User: Which surface of the target does this minibinder cover? The target is a glutaredoxin family protein from an Actinomycetales bacterium.

Target: MVDESATQDAAAGEDVRIVLYTREDCHLCDVAFAIVEQVSLETGDEFIAVDIDYYPELRERFSDDVPVLAVDGRLVARWRFTAEMLRAALGRE

Starting binder: PERLLRGLIRMIYRNVPPEDRERVLRALREVVENPESDEAVERFIEAVREVKGVSEDARLIRLVVYDVLVRRLRAEAHQ

The two are predicted to dock like this:
Amino acid sequence: MVDESATQDAAAGEDVRIVLYTREDCHLCDVAFAIVEQVSLETGDEFIAVDIDYYPELRERFSDDVPVLAVDGRLVARWRFTAEMLRAALGRE
Amino acid sequence: PERLLRGLIRMIYRNVPPEDRERVLRALREVVENPESDEAVERFIEAVREVKGVSEDARLIRLVVYDVLVRRLRAEAHQ
């Protein structure tokens, strides 16, 4: 099982498959984060969470869409998604 | 750290169109050669931001991934 130290250990650039776009004061984002964190722990697939307000282009593109889930460089879902949807996108069933 | 660098180079060849590839690789080399330089990281991210020929969503996703990974590479190179 992947723990927090494994998440911080260096991995090849190809190992970060999950990107979650978020912002502060966003209840749906908190729910999405919990789902992503749980699946990441179960499968060992690494994730990053990104505050879109740090990046002007992301803020412009995603302000009405957060949370946005991307897997392997593809947008998979926005607003609400299930752990099952994320596992399917990762090829983990 | 050479695993991270190899991964970044592979991602550039896979995802960056040929006309932008050398510019992006040059900017990555500058980060590697100047691990303490915030300016080198910013130049690399700007080089990625300028890549065209892919969907805007793909570009934005990759910009973030490259930013995170290049900062990890820098952190590991710094002793």

Expert: It covers a largely hydrophobic patch of strands and an adjoining helix, bordered by charged residues. The binder's helix 4 lies across the target's Tyr21, Ile48, Val50, Leu58 and Leu75, while helix 1 reaches the loop around target Glu14. Every structure and binding outcome here is computed, not measured.

User: What does the first trial, L4H+L63A+V64E, do?

Expert: The variant is expected to be a weaker binder, and it has no reliable pose. In the starting design, binder Leu63 rests on target Tyr55 and Val64 on target Val50 and Leu58, while Leu4 has no steady contact. Putting a charge against that greasy patch could be costly, but the three mutations cannot be separated.

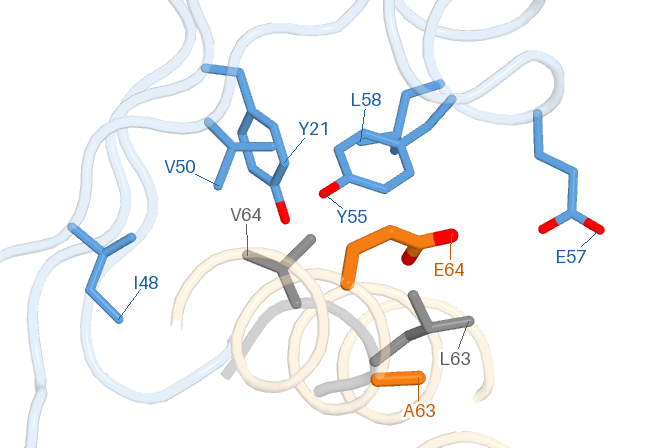
V64E and L63A near target Val50, Tyr55 and Leu58, with old side chains in gray, new ones in orange and target residues in blue. Each close-up shows one of several predicted models, with close polar atoms joined by dashes; a bond that most other predictions lack is treated as absent in the text.

User: And E76A, near the end of helix 4?

Expert: This too is expected to be a weaker binder than the start, with no dependable placement. Binder Glu76 makes no steady contact with the target, so the contacts leave this unexplained.

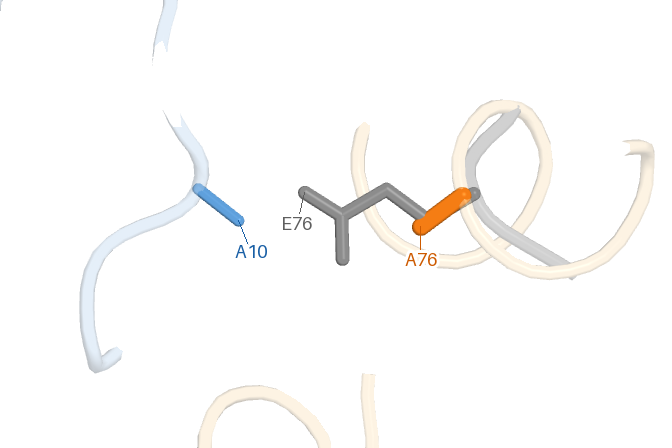
E76A, laid onto the earlier pose, with target Ala10.

User: What about A77L, next door?

Expert: A stronger binder is expected, and it becomes the incumbent. Neither residue holds a contact with the target, so the effect is presumably indirect. The pose shifts: binder Arg10 gains a salt bridge to target Asp15 and Arg14 meets target Asp72, though Asp67 loses its hydrogen bond to target Tyr55.

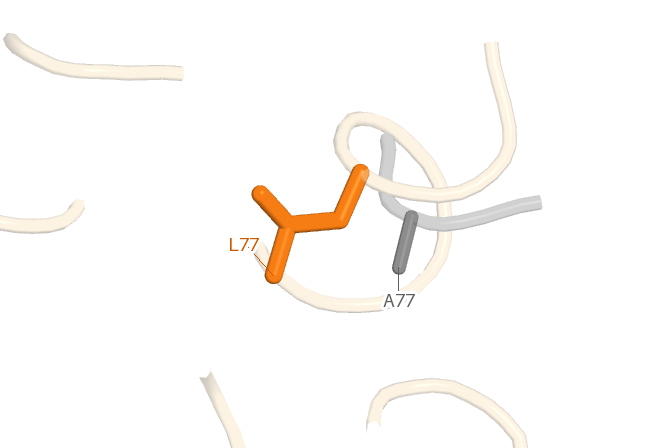
A77L, with no target residue close enough to draw.

User: How does R10L+E56F+D57S fare on that background?

Expert: It is expected to be a much weaker binder, and no convincing pose emerges. Binder Glu56 has no steady contact, but Arg10 pairs with target Asp15 and Asp57 with target Arg61. Neither leucine nor serine can form a salt bridge, which may explain the drop.

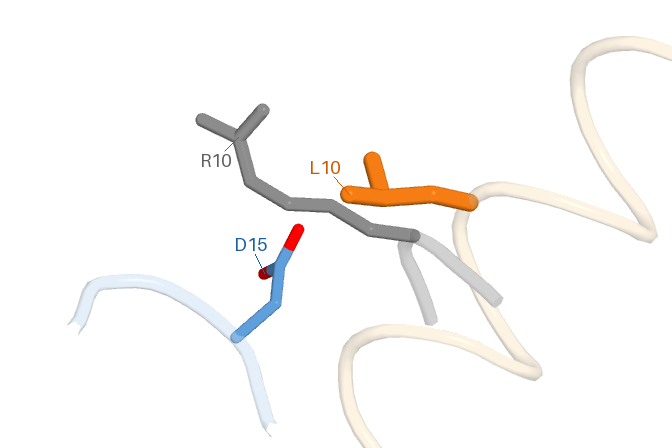
R10L, laid onto the earlier pose, with target Asp15.

User: What comes of R3K+N15Q+R29Q?

Expert: Together they give what is expected to be a stronger binder, and all three carry forward. The longer Gln15 lies against target Asp72, which Asn15 only grazes. Binder position 3 stays peripheral, and position 29 stays off the interface. Binder Asp57 and Leu60 also gain target Phe62, while Arg10 loses its bridge to target Asp15. No single mutation can take the credit.

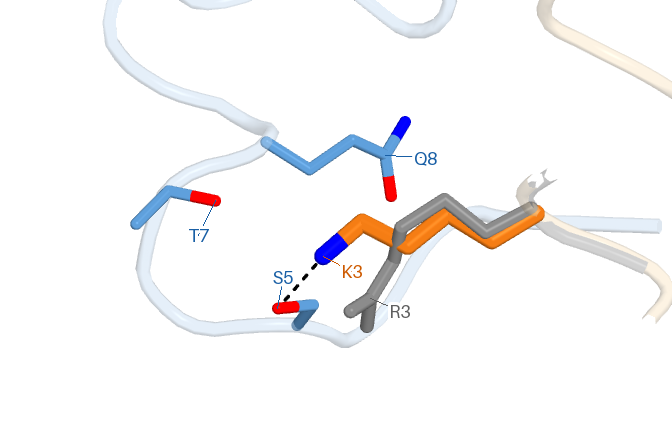
R3K, with the old binder laid onto the new pose, near target Ser5, Thr7 and Gln8.

User: And E2Q+Q15S+D57V?

Expert: Expect a much weaker binder, without a trustworthy pose. Binder Glu2 has no steady partner, but serine may be too short to replace Gln15 against target Asp72, and valine cannot keep Asp57's salt bridge to target Arg61.

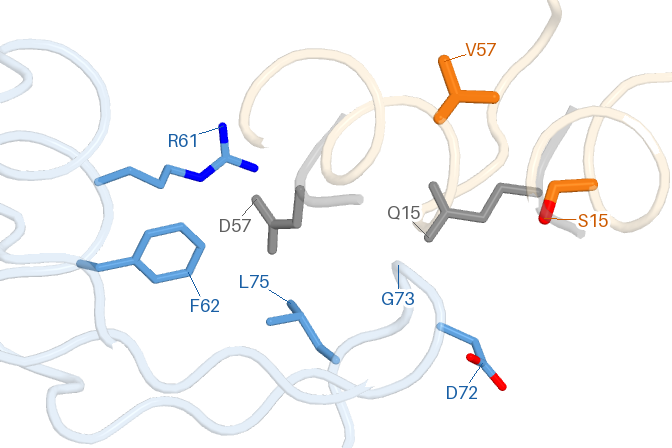
D57V and Q15S, laid onto the earlier pose, with target Arg61, Phe62, Asp72 and Leu75.

User: What does R14L do alone?

Expert: That variant is expected to be a far weaker binder. In the incumbent, binder Arg14 bridges target Asp15 and Asp72, despite sitting near the like charge of target Arg17. Leucine holds no contact, the pose moves, and binder Gln15 leaves target Asp72. This acidic edge appears to favor a long, positive side chain.

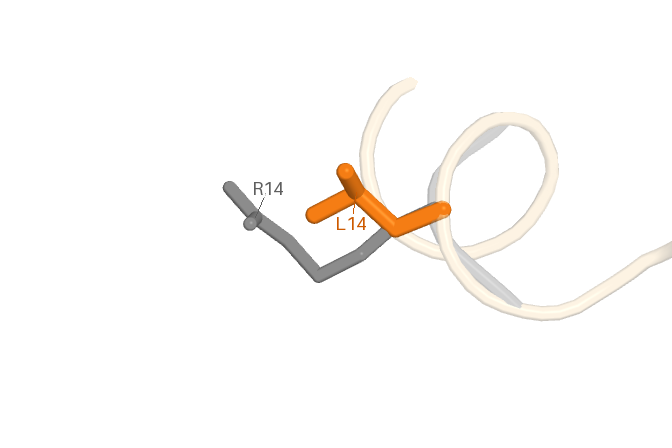
R14L, with the old binder laid onto the new pose and no target residue within drawing range.

User: How about L60D, in helix 4?

Expert: A much weaker binder is expected, with no settled pose. Binder Leu60 nestles among target Glu57, Leu58, Arg61 and Phe62. Aspartate offers less hydrophobic surface and would bring a negative charge near target Glu57, both plausible penalties.

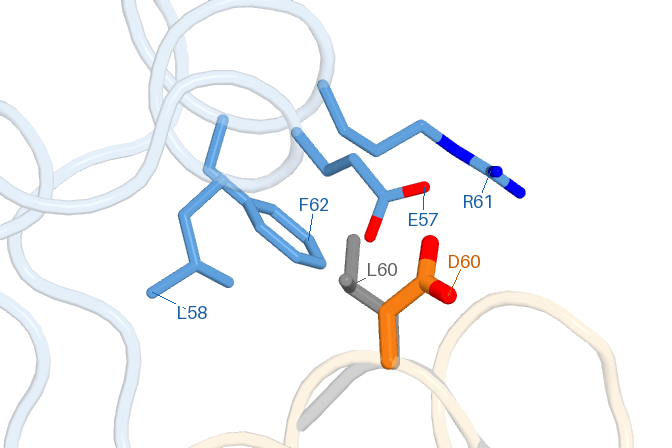
L60D, laid onto the earlier pose, with target Glu57, Leu58, Arg61 and Phe62.

User: What happens with D57Q?

Expert: It is expected to be a far weaker binder, again lacking a reliable pose. Binder Asp57 touches target Phe62 and Leu75 and forms a salt bridge with target Arg61. Glutamine is polar but longer and neutral, so this lone mutation suggests that hydrogen bonding cannot stand in for the short acid.

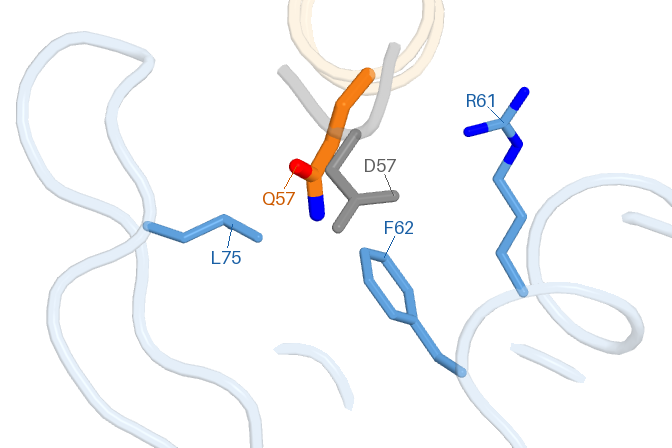
D57Q beside target Arg61, Phe62 and Leu75.

User: And G7K+D57P+R62F?

Expert: The combination is expected to be a much weaker binder, and its placement is uncertain. In the incumbent, binder Gly7 makes a backbone hydrogen bond with target Glu14, and Arg62 bonds to the backbone of target Gly73. Both are altered, while proline removes the acid facing target Arg61 and may distort helix 4. Losing that acid could suffice.

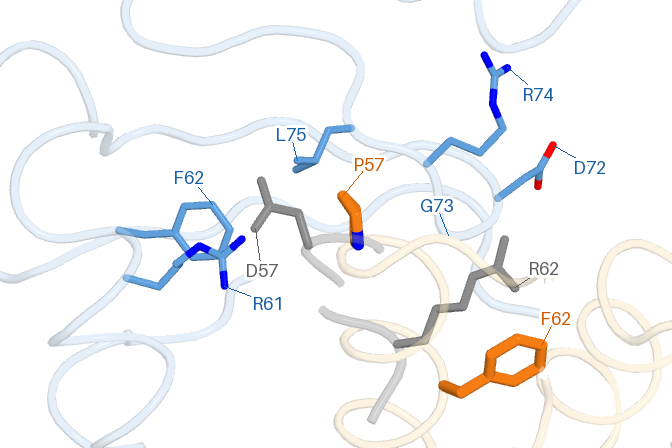
D57P and R62F, laid onto the earlier pose, with target Arg61, Phe62, Gly73 and Leu75.

User: What about E2L?

Expert: It is expected to be about as strong a binder as the incumbent, which stays. Neither side chain engages the target steadily. Binder Arg10 loses a salt bridge to target Glu14, apparently at little cost.

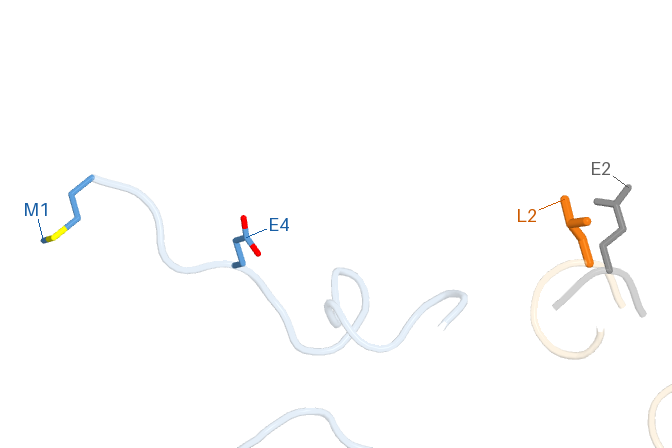
E2L near target Met1 and Glu4.

User: How does E2W+G7H+R62N compare?

Expert: This one is expected to be a weaker binder. Binder Trp2 finds no partner, His7 only brushes target Glu14 and Val16 in place of glycine's backbone bond, and Asn62 merely skims target Gly73. The pose shifts and binder Arg14 loses its packing against target Asp72, so a displaced helix 1 may contribute.

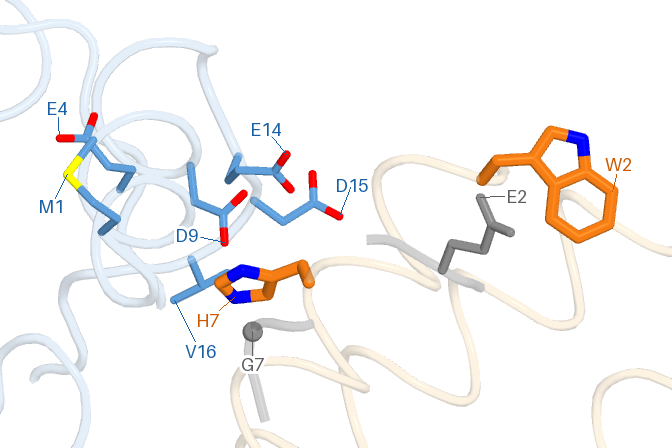
G7H and E2W near target Met1, Glu4, Glu14, Asp15 and Val16.

User: And E2K+M11P+Q15H?

Expert: The expectation is a much weaker binder. Binder Lys2 stays unengaged and Pro11 still touches target Asp15, as methionine does, but His15 gives up target Asp72. In the shifted pose, binder Arg10 and Arg14 lose packing too. Proline lacks the backbone hydrogen a helix needs, so it may unsettle helix 1.

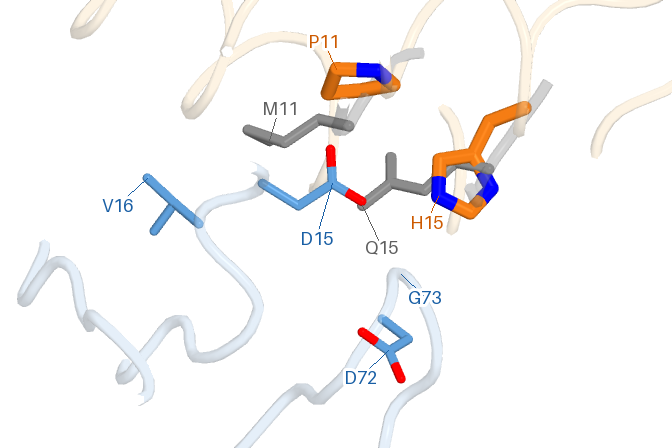
M11P and Q15H with target Asp15, Val16, Asp72 and Gly73.

User: What does E2V+L8V+M11F give?

Expert: It is expected to be a far weaker binder, with no credible pose. Binder Glu2 has no steady contact, Leu8 just grazes target Glu14, and Met11 rests on target Asp15. A rigid ring may fit poorly there, and valine favors helices less than leucine, but these contacts settle little.

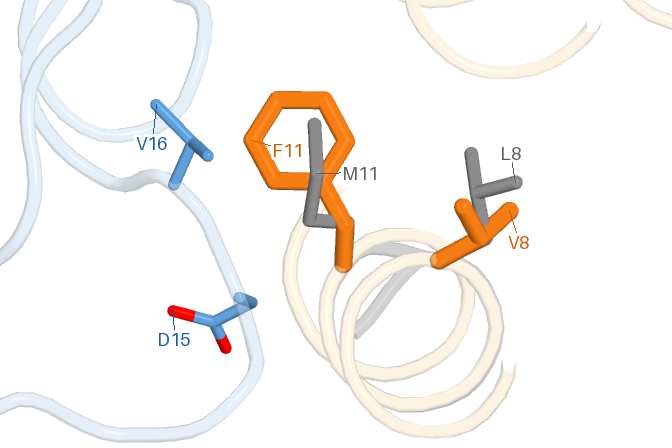
M11F and L8V, laid onto the earlier pose, with target Asp15 and Val16.

User: How about G7Y+D57E+V68I?

Expert: A weaker binder is expected, despite new contacts. Binder Tyr7 spreads over target Glu14, Asp15 and Val16 and hydrogen bonds to target Glu46, while Ile68 reaches target Val50 and Tyr55. Binder Glu57 keeps the bridge to target Arg61. However, binder positions 57 and 60 both lose target Phe62, Gln15 loses target Asp72, and glycine's backbone bond goes. The added bulk may disturb the existing fit.

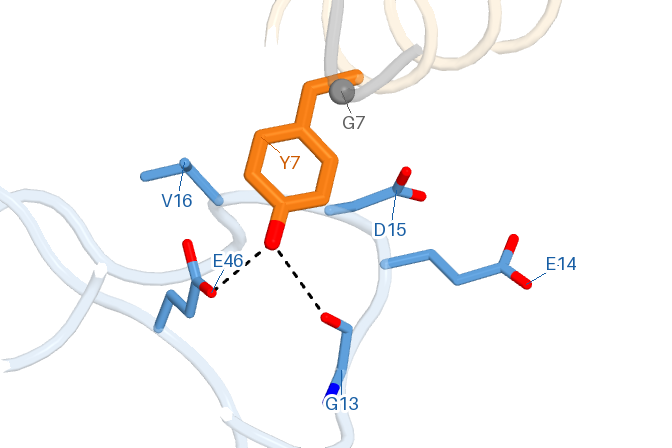
G7Y with target Gly13, Glu14, Asp15, Val16 and Glu46.

User: What does D67E do?

Expert: It is expected to be a much weaker binder. Binder Asp67 only brushes target Tyr55, and glutamate loses even that. Binder Leu60 also parts from target Phe62, and Arg62 from target Gly73. The longer side chain may reseat helix 4, though so faint a contact hardly explains so large a drop.

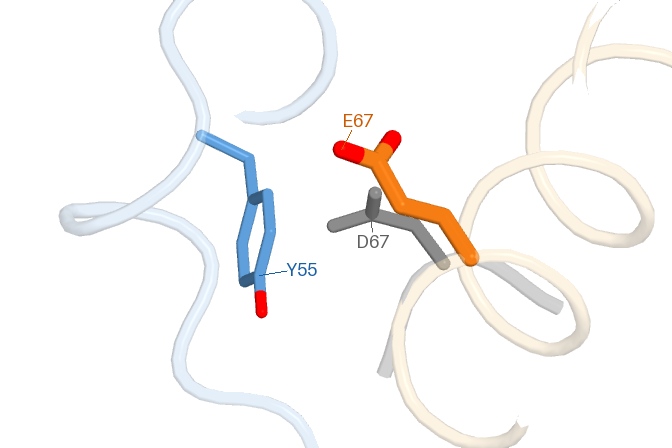
D67E with target Tyr55.

User: And R62L+V64M+V65Y?

Expert: These make what is expected to be a far weaker binder. Binder Leu62 drops arginine's bond to target Gly73, and Met64 keeps valine's contacts with target Tyr55 and Leu58. Binder Tyr65 trades target Ile48 for Val16 while retaining Val19. The pose moves and binder Leu60 leaves target Leu58, perhaps because the larger side chains crowd the patch.

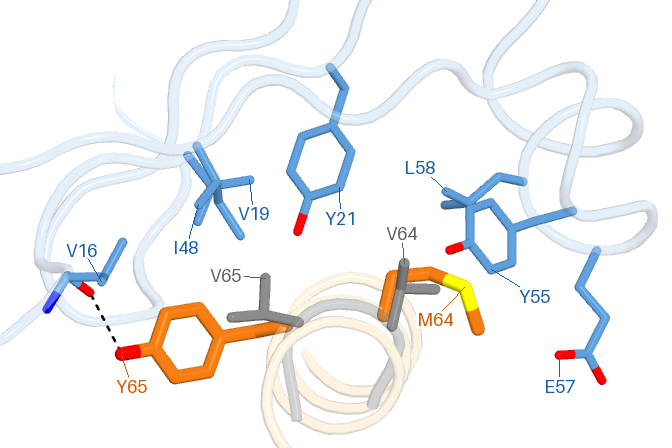
V64M and V65Y with target Val16, Val19, Ile48, Tyr55 and Leu58.

User: What about R62I on its own?

Expert: It is expected to be a much stronger binder and becomes the incumbent. Binder Ile62 has no steady target contact, so arginine's bond to target Gly73 is evidently dispensable. The pose shifts: binder Lys3 gains a salt bridge to target Glu46 and a backbone hydrogen bond with target Val16, while Arg10's bridge to target Glu14 and Arg14's to target Asp15 go. The benefit probably comes from this repositioning. Phenylalanine, asparagine and leucine at position 62 all come with other mutations, so whether they could do likewise is unknown.

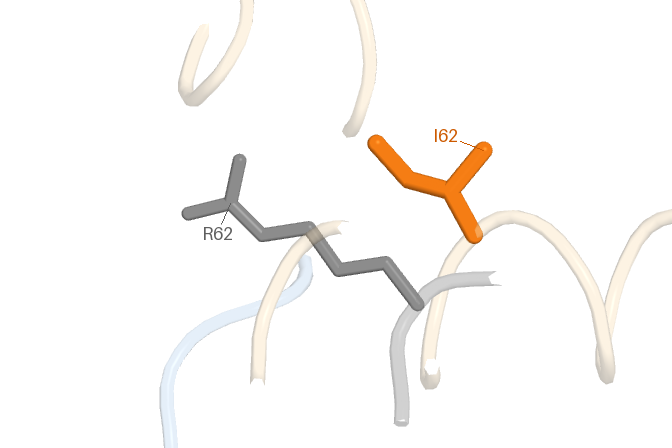
R62I, with the old binder laid onto the new pose and no target residue near enough to show.

User: How does Y13E+V54I+I61T fare?

Expert: A stronger binder is expected, and all three are kept. Binder positions 13 and 54 have no steady target contact before or after. Where binder Ile61 touches target Tyr21, Gly73 and Leu75, threonine touches Val19 and Gly73 and hydrogen bonds to Tyr21. That may offset binder Leu60 losing target Leu58 and Val64 losing target Tyr55, although threonine's share is not isolated.

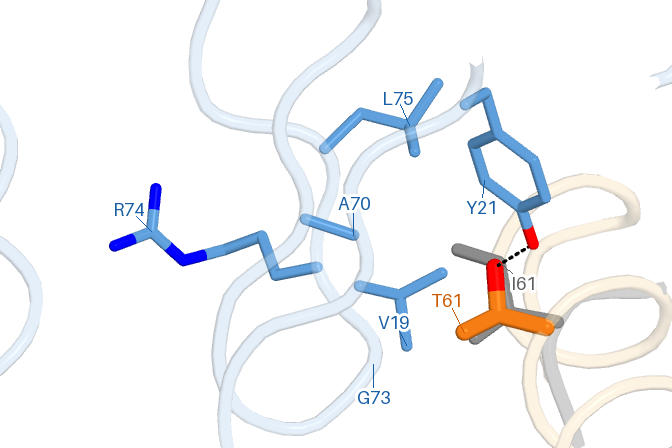
I61T with target Val19, Tyr21, Gly73 and Leu75.

User: Which design is best overall, and what does this target want?

Expert: The best carries R3K+Y13E+N15Q+R29Q+V54I+I61T+R62I+A77L. It is expected to be a much stronger binder than the start, and its interface is predicted with confidence.

Final binder: PEKLLRGLIRMIERQVPPEDRERVLRALQEVVENPESDEAVERFIEAVREVKGISEDARLTILVVYDVLVRRLRAELHQ

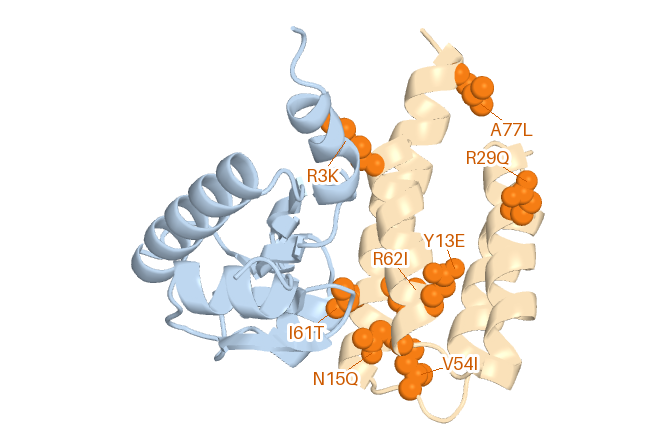
The final complex, with the target pale blue, the binder pale orange and side chains that differ from the start as orange spheres.

On the binder's helix 4, the predictions favor Asp57 paired with target Arg61, a hydrophobic Leu60 beside it, and a compact Val64 on target Val50 and Leu58. Binder Thr61 and Asp67 supply hydrogen bonds to target Tyr21 and Tyr55. Isoleucine is favored over arginine at binder position 62, and leucine over alanine at 77, both apparently acting indirectly.

On helix 1, they favor positive side chains facing the target's acids: Lys3 at Glu46, Arg6 and Arg10 at Asp15, and Arg14 at Asp72. Binder Leu4 covers target Val16 and Ile48, and Gln15 bonds to the backbone of target Asp72.

The predictions argue against neutralizing binder Arg14 or Asp57, putting an acid at 60, lengthening Asp67 or trimming Glu76 to alanine. Bulk at binder positions 7, 64 and 65 and proline within the helices also look unfavorable, though that evidence comes only from combined mutations.